# Fitting a minibinder to ribosomal protein uL22

The surface this binder covers on uL22, a protein of the bacterial large ribosomal subunit, is mostly helical. Leucine, valine, isoleucine and methionine side chains form a greasy patch, accompanied by charged and polar residues.

The target sequence: METTIIQRYIHTSPRKLRLVADMVRMSTPDKALEILKFTRNYASTDLKKAVESAIASGKQKGMEKINFKSVEINEGPRLKRMRAGSRGRGKPYKRRMSHIKIVLTDGKEGK

The starting binder, 81 residues long, meets it with its first two helices: SDPLFREMARLLRRLRRTLRENASLFSEKEMDIIKLIGHKILMRFLDAESEEEMRRAVRQRREAVNGVERLNIEPFYHILQ

A model of the two together, with the target as the first chain:
Amino acid sequence: METTIIQRYIHTSPRKLRLVADMVRMSTPDKALEILKFTRNYASTDLKKAVESAIASGKQKGMEKINFKSVEINEGPRLKRMRAGSRGRGKPYKRRMSHIKIVLTDGKEGK
Amino acid sequence: SDPLFREMARLLRRLRRTLRENASLFSEKEMDIIKLIGHKILMRFLDAESEEEMRRAVRQRREAVNGVERLNIEPFYHILQ
């Protein structure tokens, strides 16, 4: 069985999240949470919440011995289309948005 | 992308490969310590307020990875303190 969690529009840069994800993938999801709880950094907090949601989803499906299948960080939409089409409504703050996709598996190919 | 971010990512991938290839040579406790050291160094990098602090964290990571490749993490236990 597999479960997938997607969290969109995270206000943390993709490059920071990718580094944290690379560190997290070295561990099982449960050990990854233990590592992440010692962190005050916003990027680690965002990833911790995503991992927590993924584990909860897997448990609700009855998955056991859950492992990471993938942790992907994608860039959110760029705002260049807003500059090219219109002006005057621009957001006064900068945004670095990411999407977090986590796939967990129990190693079973059940139907 | 920033050269320092790329170097940190490269060192992390190198650490992961080394731990996978030599997993039987470290105890579970040693593996946990190596991962905690790695996490602490990464947080120093991400929380750095200057490029010099970022470079220092990259050097610490490189030294930690070199140590793990030589199966010796004793000199870097002070990073956890």
């Amino acid at each position: 069985m597999e479960t997938t969690i997607i969290q969109r529009y995270i206000h943390t840069s993709p490059r920071k999240l990718r580094l944290v994800a690379d560190m997290v993938r070295m561990s099982t999801p449960d050990k990854a949470l233990e590592i992440l709880k010692f962190t005050r950094n916003y990027a680690s907090t965002d990833l911790k919440k995503a991992v927590e949601s993924a584990i909860a989803s897997g448990k609700q499906k009855g998955m056991e011995k859950i492992n990471f299948k993938s942790v992907e960080i994608n860039e959110g939409p760029r705002l260049k289309r807003m500059r090219a089409g219109s002006r005057g409504r621009g957001k006064p703050y900068k945004r670095r948005m990411s999407h977090i996709k986590i796939v967990l598996t129990d190693g079973k190919e059940g139907k | 992308s920033d050269p320092l971010f790329r170097e940190m990512a490269r060192l992390l991938r190198r650490l992961r490969r080394t731990l996978r290839e030599n997993a039987s040579l470290f105890s579970e406790k040693e593996m946990d310590i190596i991962k905690l050291i790695g996490h602490k160094i990464l947080m120093r990098f991400l929380d750095a307020e200057s490029e010099e602090e970022m470079r220092r964290a990259v050097r610490q990571r490189r030294e930690a990875v070199n140590g793990v490749e030589r199966l010796n993490i004793e000199p870097f236990y002070h990073i956890l303190q």

Each variant is compared with the baseline, the best design up to that point. All structures and changes in binding are computed predictions, and none has been checked by measurement.

## S27T+A64F

Q: Is binding to the target diminished in the S27T+A64F variant?

A: No; it is predicted to be enhanced, and this becomes the baseline. Neither position, one in a loop and one in helix 3, touches the target consistently before or after. Elsewhere, binder Leu12 and Leu36 pick up target Met23 and Ile35 respectively, but no direct contact explains either mutation's part.

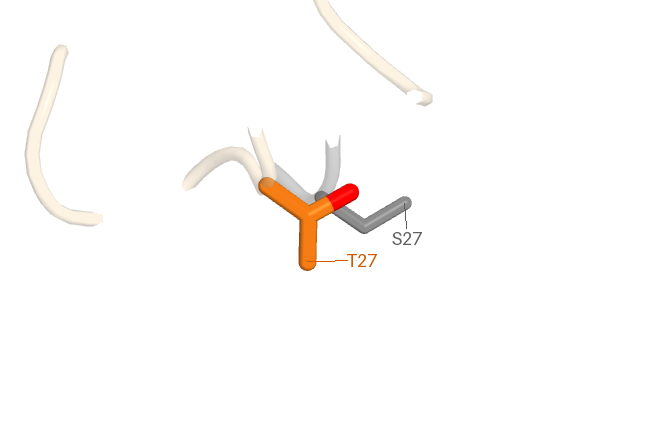
S27T, with the old side chain gray and the new one orange; target residues, blue in close-ups, are too distant to appear here. Throughout, dashed lines are the polar contacts of just the one model drawn; some don't hold up in repeat predictions, and the text doesn't count them.

## L46S

Q: Weaker or stronger: the binder with L46S?

A: Much weaker, by prediction. Leu46, on binder helix 2, rests against target Lys16 and Asn41, and with serine there the binder cannot be placed reliably. A small polar side chain probably leaves that space unfilled.

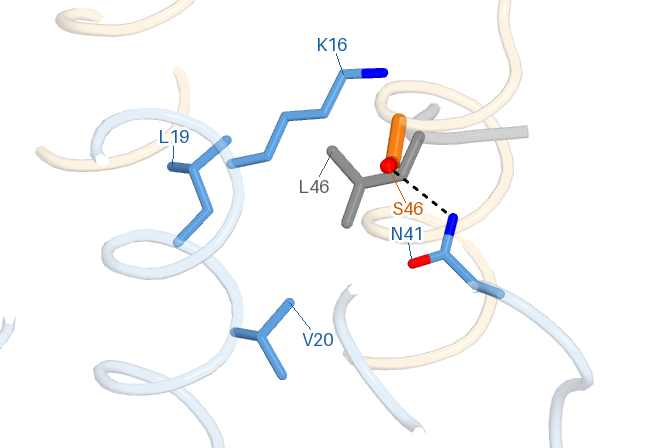
L46S beside target Lys16, Leu19, Val20 and Asn41.

## S1W+L36I

Q: Does the S1W+L36I variant still hold onto the target as well as before?

A: No, it is expected to hold on less well. The binder's first residue only grazes target Arg15, whether serine or tryptophan. On helix 2, position 36 shifts from target Ile35 to Phe38, while binder Leu46 loses target Asn41. Altered packing along that helix may be the cost, though neither mutation is tested alone.

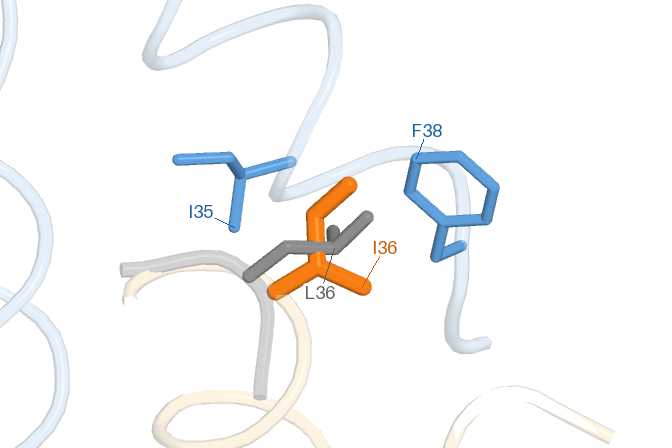
L36I with target Ile35 and Phe38.

## K35L

Q: Is binding diminished in the K35L variant?

A: No; predicted binding is enhanced, and Leu35 is kept. On binder helix 2, lysine lies against target Met26 and hydrogen-bonds to its backbone. Leucine gives up that bond but nestles among target Met23, Met26, Ser27 and Ile35. Covering this largely hydrophobic spot apparently outweighs losing both the bond and binder Glu28's salt bridge to target Lys31.

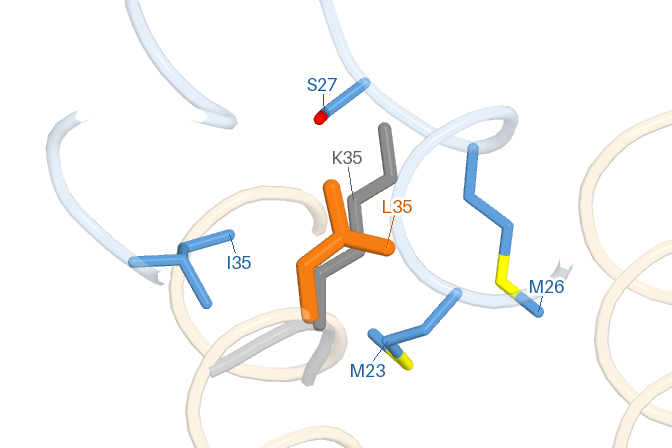
K35L among target Met23, Met26, Ser27 and Ile35.

## L12Y

Q: Weaker or stronger: the binder with L12Y?

A: Neither; computed binding is about the same, so Leu12 stays. On helix 1, tyrosine trades leucine's contact with target Leu19 for Asp22, Met23 and Met26, including a hydrogen bond to the Asp22 backbone. Binder Arg16 loses both its contact with target Met26 and its unfavorable closeness to Arg25. The gains and losses seem to cancel.

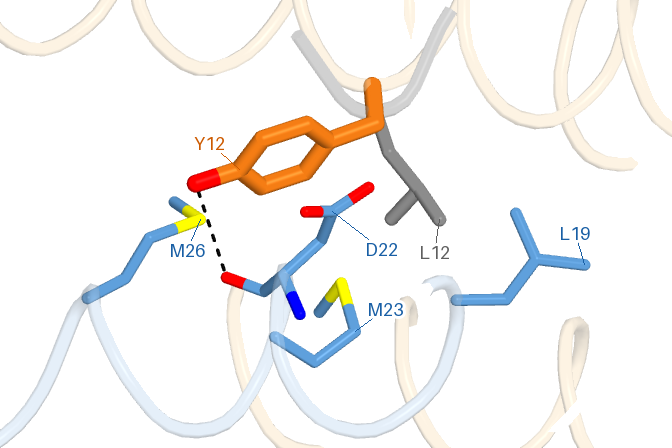
L12Y with target Leu19, Asp22, Met23 and Met26.

## F5Y+R16G+T18I

Q: Does the F5Y+R16G+T18I variant hold on as well as the baseline?

A: Yes, and even better in the prediction, so all three helix 1 mutations carry forward. Tyr5 keeps phenylalanine's contacts with target Arg15, Lys16 and Leu19, and position 18 stays off the interface. Gly16 only brushes target Met26, but it removes a positive charge near target Arg25. Less repulsion is a plausible reason, though no single mutation can be credited.

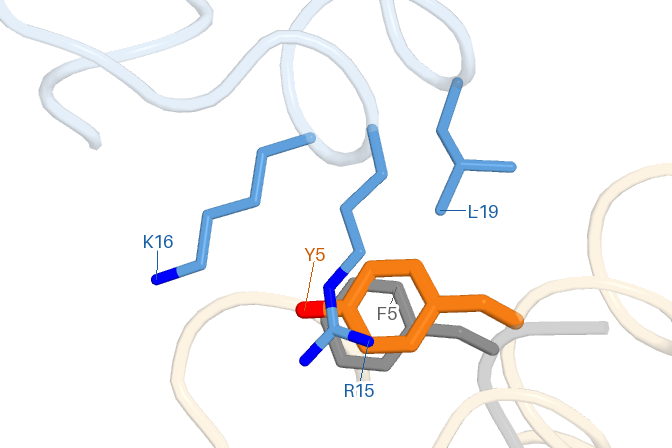
F5Y against target Arg15, Lys16 and Leu19.

## S24G+D32T

Q: Is binding to the target diminished with S24G+D32T?

A: No; it is modelled as enhanced, and both mutations join the baseline. Loop position 24 has no lasting target contact either way. On helix 2, Thr32 replaces aspartate's salt bridge to target Lys31 with a hydrogen bond, while binder Arg13 gains a salt bridge to target Asp22. The benefit could come from this rearrangement or from glycine's freedom in the loop.

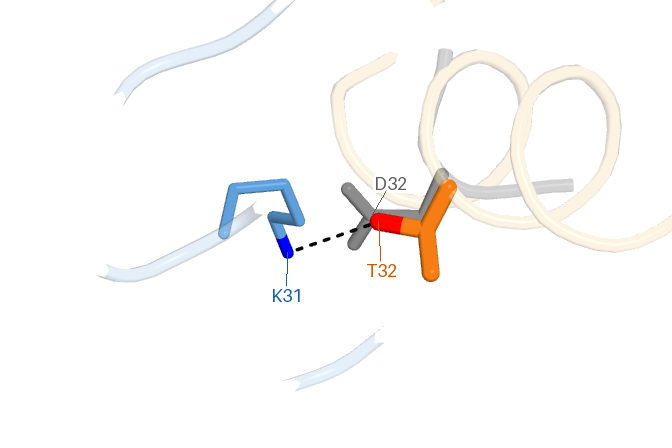
D32T next to target Lys31.

## G38T

Q: Weaker or stronger: the binder with G38T?

A: Stronger, the prediction says, making this the new baseline. Gly38 on binder helix 2 has no side chain to offer, whereas threonine reaches target Met23. Binder Leu12 lets go of that methionine, but binder His39 gains contact with target Leu36 and a hydrogen bond to Ser44. Threonine likely fills a small gap and helps seat the helix.

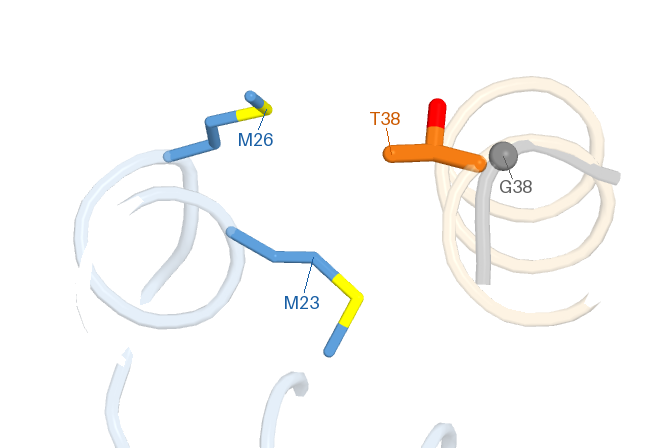
G38T near target Met23 and Met26.

## L12F

Q: Does the L12F variant still hold onto the target as well as before?

A: No, its predicted hold is weaker. Phenylalanine keeps target Asp22 and Met26 but swaps Leu19 for Met23. Binder Arg13 and Glu28 lose their salt bridges, and binder Leu15 leaves target Met26. Tyrosine is tolerated here on an earlier baseline, so these surrounding losses may matter more than ring size itself.

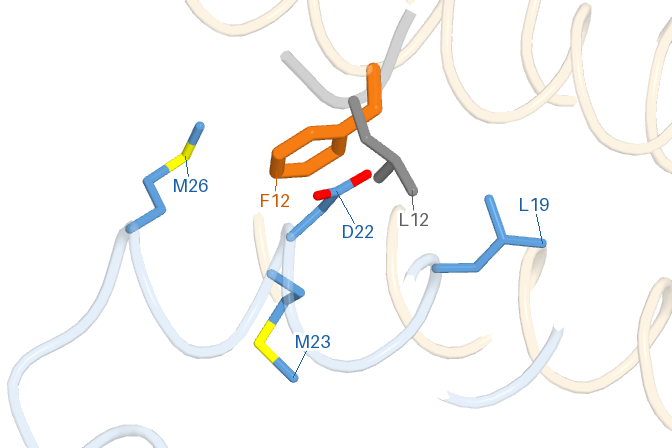
L12F with target Leu19, Asp22, Met23 and Met26.

## T38Y

Q: Is binding diminished in the T38Y variant?

A: Yes, it is predicted to be greatly diminished. Tyrosine still touches target Met23, and neighboring binder residues gain target Phe38 and Thr39. However, binder Leu12, Arg13 and Leu35 lose target Leu19, Asp22 and Lys31 respectively. A gap that suits threonine may be unable to take a large ring without shifting the binder.

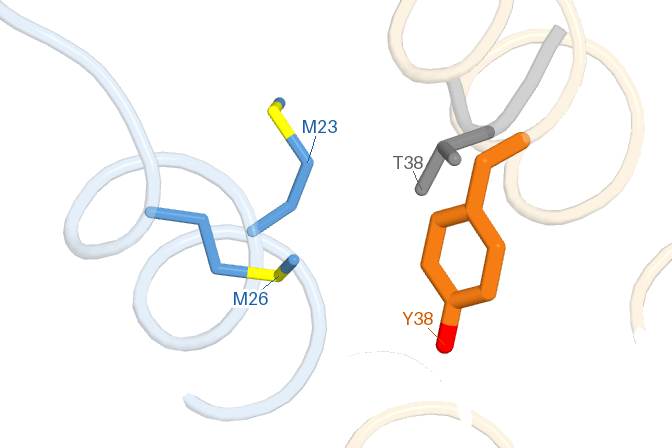
T38Y near target Met23 and Met26.

## T32G+F45Y

Q: Weaker or stronger: the binder with T32G+F45Y?

A: Weaker, as computed. Gly32 cannot make threonine's hydrogen bond to target Lys31, and binder Glu28 and Leu35 lose that lysine too. Tyr45 keeps phenylalanine's contact with target Leu19, while binder Tyr5 exchanges target Lys16 for a hydrogen bond to the Arg15 backbone. Releasing Lys31 is a likely cost, but the added hydroxyl at position 45 may contribute.

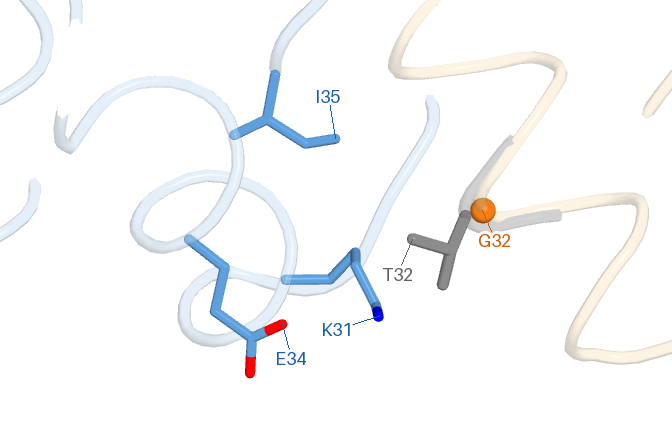
T32G with target Lys31, Glu34 and Ile35.

## A9I+E28I+L35R

Q: Does the A9I+E28I+L35R variant keep its hold on the target?

A: No, it is expected to hold on far less well, and no dependable bound arrangement emerges. In the baseline, Ala9 skims target Leu19 and Asp22, Glu28 pairs with target Lys31, and Leu35 sits against target Met26, Lys31 and Ile35. Crowding, a lost salt bridge and a positive charge near that lysine could each hurt.

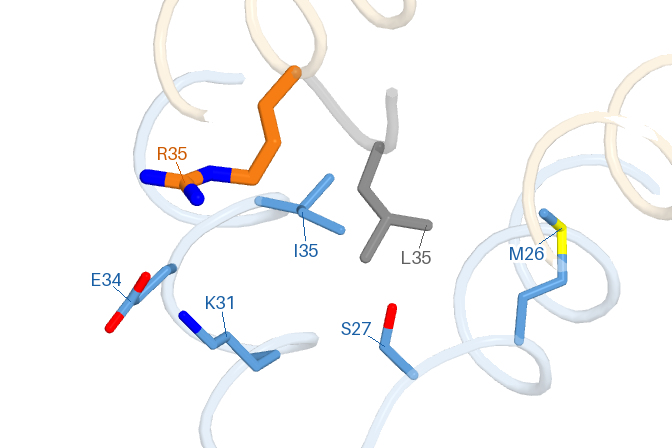
L35R among target Met26, Ser27, Lys31, Glu34 and Ile35.

## L35Q

Q: Is binding to the target diminished in the L35Q variant?

A: Yes, sharply, according to the prediction. Glutamine makes only glancing contact with target Met26, Ser27, Lys31 and Ile35. Binder Glu28 loses its salt bridge, and binder His39 loses target Leu36 and Ser44. Together with K35L, this suggests that position 35 needs a hydrophobic side chain.

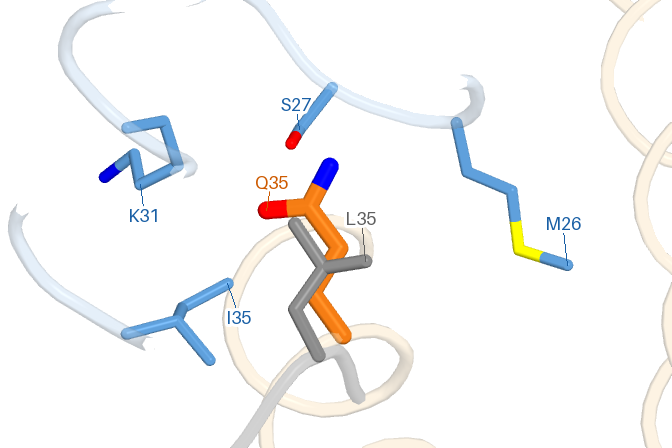
L35Q with target Met26, Ser27, Lys31 and Ile35.

## D2E+A9G

Q: Weaker or stronger: the binder with D2E+A9G?

A: Neither; predicted binding hardly changes, and the baseline stands. On helix 1, either acid at position 2 forms a salt bridge with target Arg15, and either small residue at position 9 just skims target Leu19 and Asp22. Added contacts with target Asp22 and Ser27 may offset binder His39's lost hydrogen bond to target Ser44.

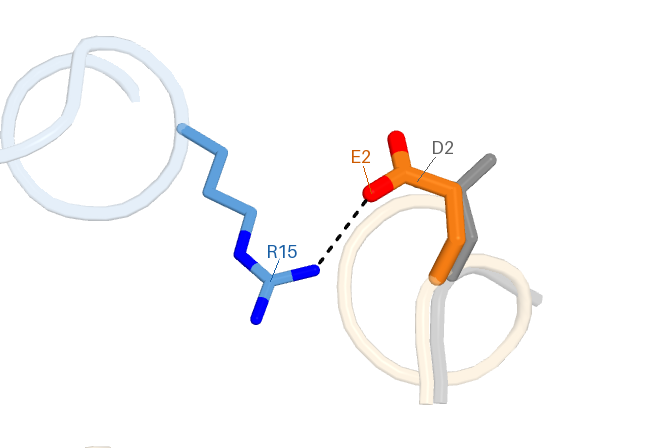
D2E beside target Arg15.

## M8F+F45P

Q: Does the M8F+F45P variant still hold on as well as before?

A: No, its computed hold is far weaker, and its position on the target is uncertain. Binder Met8 and Phe45 normally meet target Leu19 from separate helices. Proline removes an aromatic contact and tends to disrupt a helix, while phenylalanine is less adaptable than methionine. Either or both could be responsible.

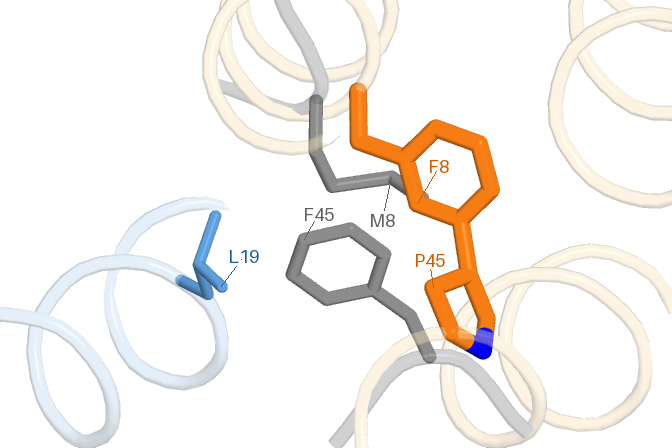
M8F+F45P around target Leu19.

## R13T+F45I

Q: Is binding diminished with R13T+F45I?

A: Yes, modelled binding is greatly diminished, with no trustworthy complex to inspect. Threonine cannot reproduce binder Arg13's salt bridge to target Asp22, and isoleucine may cover target Leu19 less well than Phe45 does. This variant cannot separate the two effects.

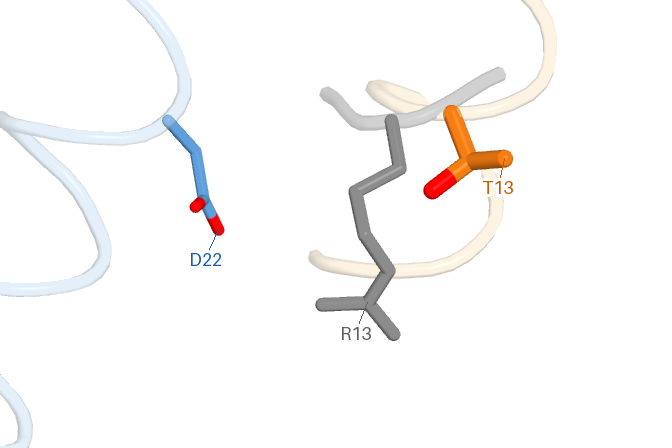
R13T next to target Asp22.

## Y5F+T32D+T38G

Q: Weaker or stronger: the binder with Y5F+T32D+T38G?

A: Far weaker in the prediction. All three positions return to their starting residues. Phe5 keeps the same partners and Asp32 regains its salt bridge to target Lys31, but Gly38 scarcely reaches target Met23. Binder Leu12 and Leu35 now contact that methionine, while His39 leaves it and Arg13 loses its salt bridge. Given the earlier G38T result, losing Thr38 probably explains part of the drop.

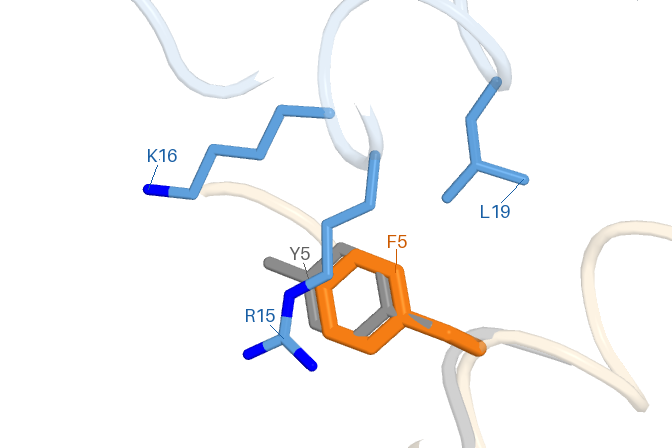
Y5F against target Arg15, Lys16 and Leu19.

## L46V

Q: Does the L46V variant still hold onto the target as well as before?

A: No, it is predicted to hold on far less well. Valine retains target Lys16 but loses Asn41. Since serine also fares badly here, the position appears to need leucine's reach, and being hydrophobic is not enough. Valine's lower preference for helices may add to the cost.

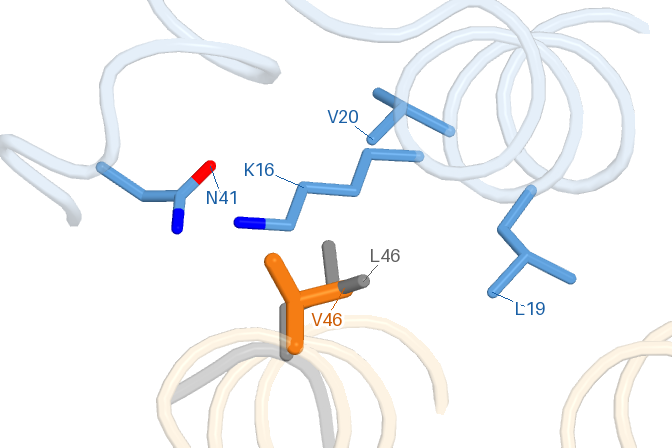
L46V beside target Lys16, Leu19, Val20 and Asn41.

## What uL22 wants from a binder

The best design carries F5Y+R16G+T18I+S24G+S27T+D32T+K35L+G38T+A64F. It is predicted to bind far better than the starting binder, with a confidently modelled interface.

Its sequence: SDPLYREMARLLRRLGRILRENAGLFTEKEMTIILLITHKILMRFLDAESEEEMRRAVRQRREFVNGVERLNIEPFYHILQ

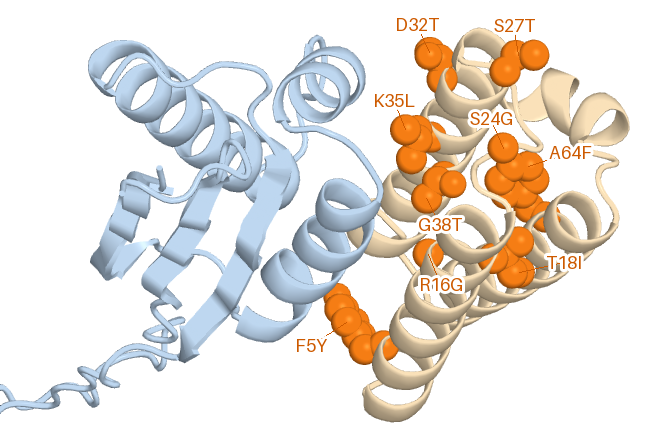
The whole final complex, with the target pale blue, the binder pale orange and side chains that differ from the start as orange spheres.

The predictions favor closely fitted side chains along binder helix 2, where single mutations give the clearest evidence. Position 35 prefers leucine to lysine or glutamine against target Met26 and Ile35. Position 38 prefers a modest threonine to glycine or tyrosine against target Met23. Position 46 prefers a leucine that spans target Lys16 and Asn41.

The rest of the modelled core surrounds target Leu19 with binder Tyr5, Met8, Leu12, Leu42 and Phe45, while binder His39 meets target Met23, Ile35, Leu36 and Ser44. Leu42 and His39 are untested, and every variant replacing Phe45 fares worse, though always with a second mutation present.

Around that core, the favored design complements the target's charges: an acid at binder position 2 for target Arg15, Arg13 for target Asp22, and Glu28 with Thr32 for target Lys31. It also drops the positive charge near target Arg25.

The predictions argue against polar side chains at binder position 35, bulk at 38 and shorter residues at 46, and they show no benefit from aromatic rings at 12.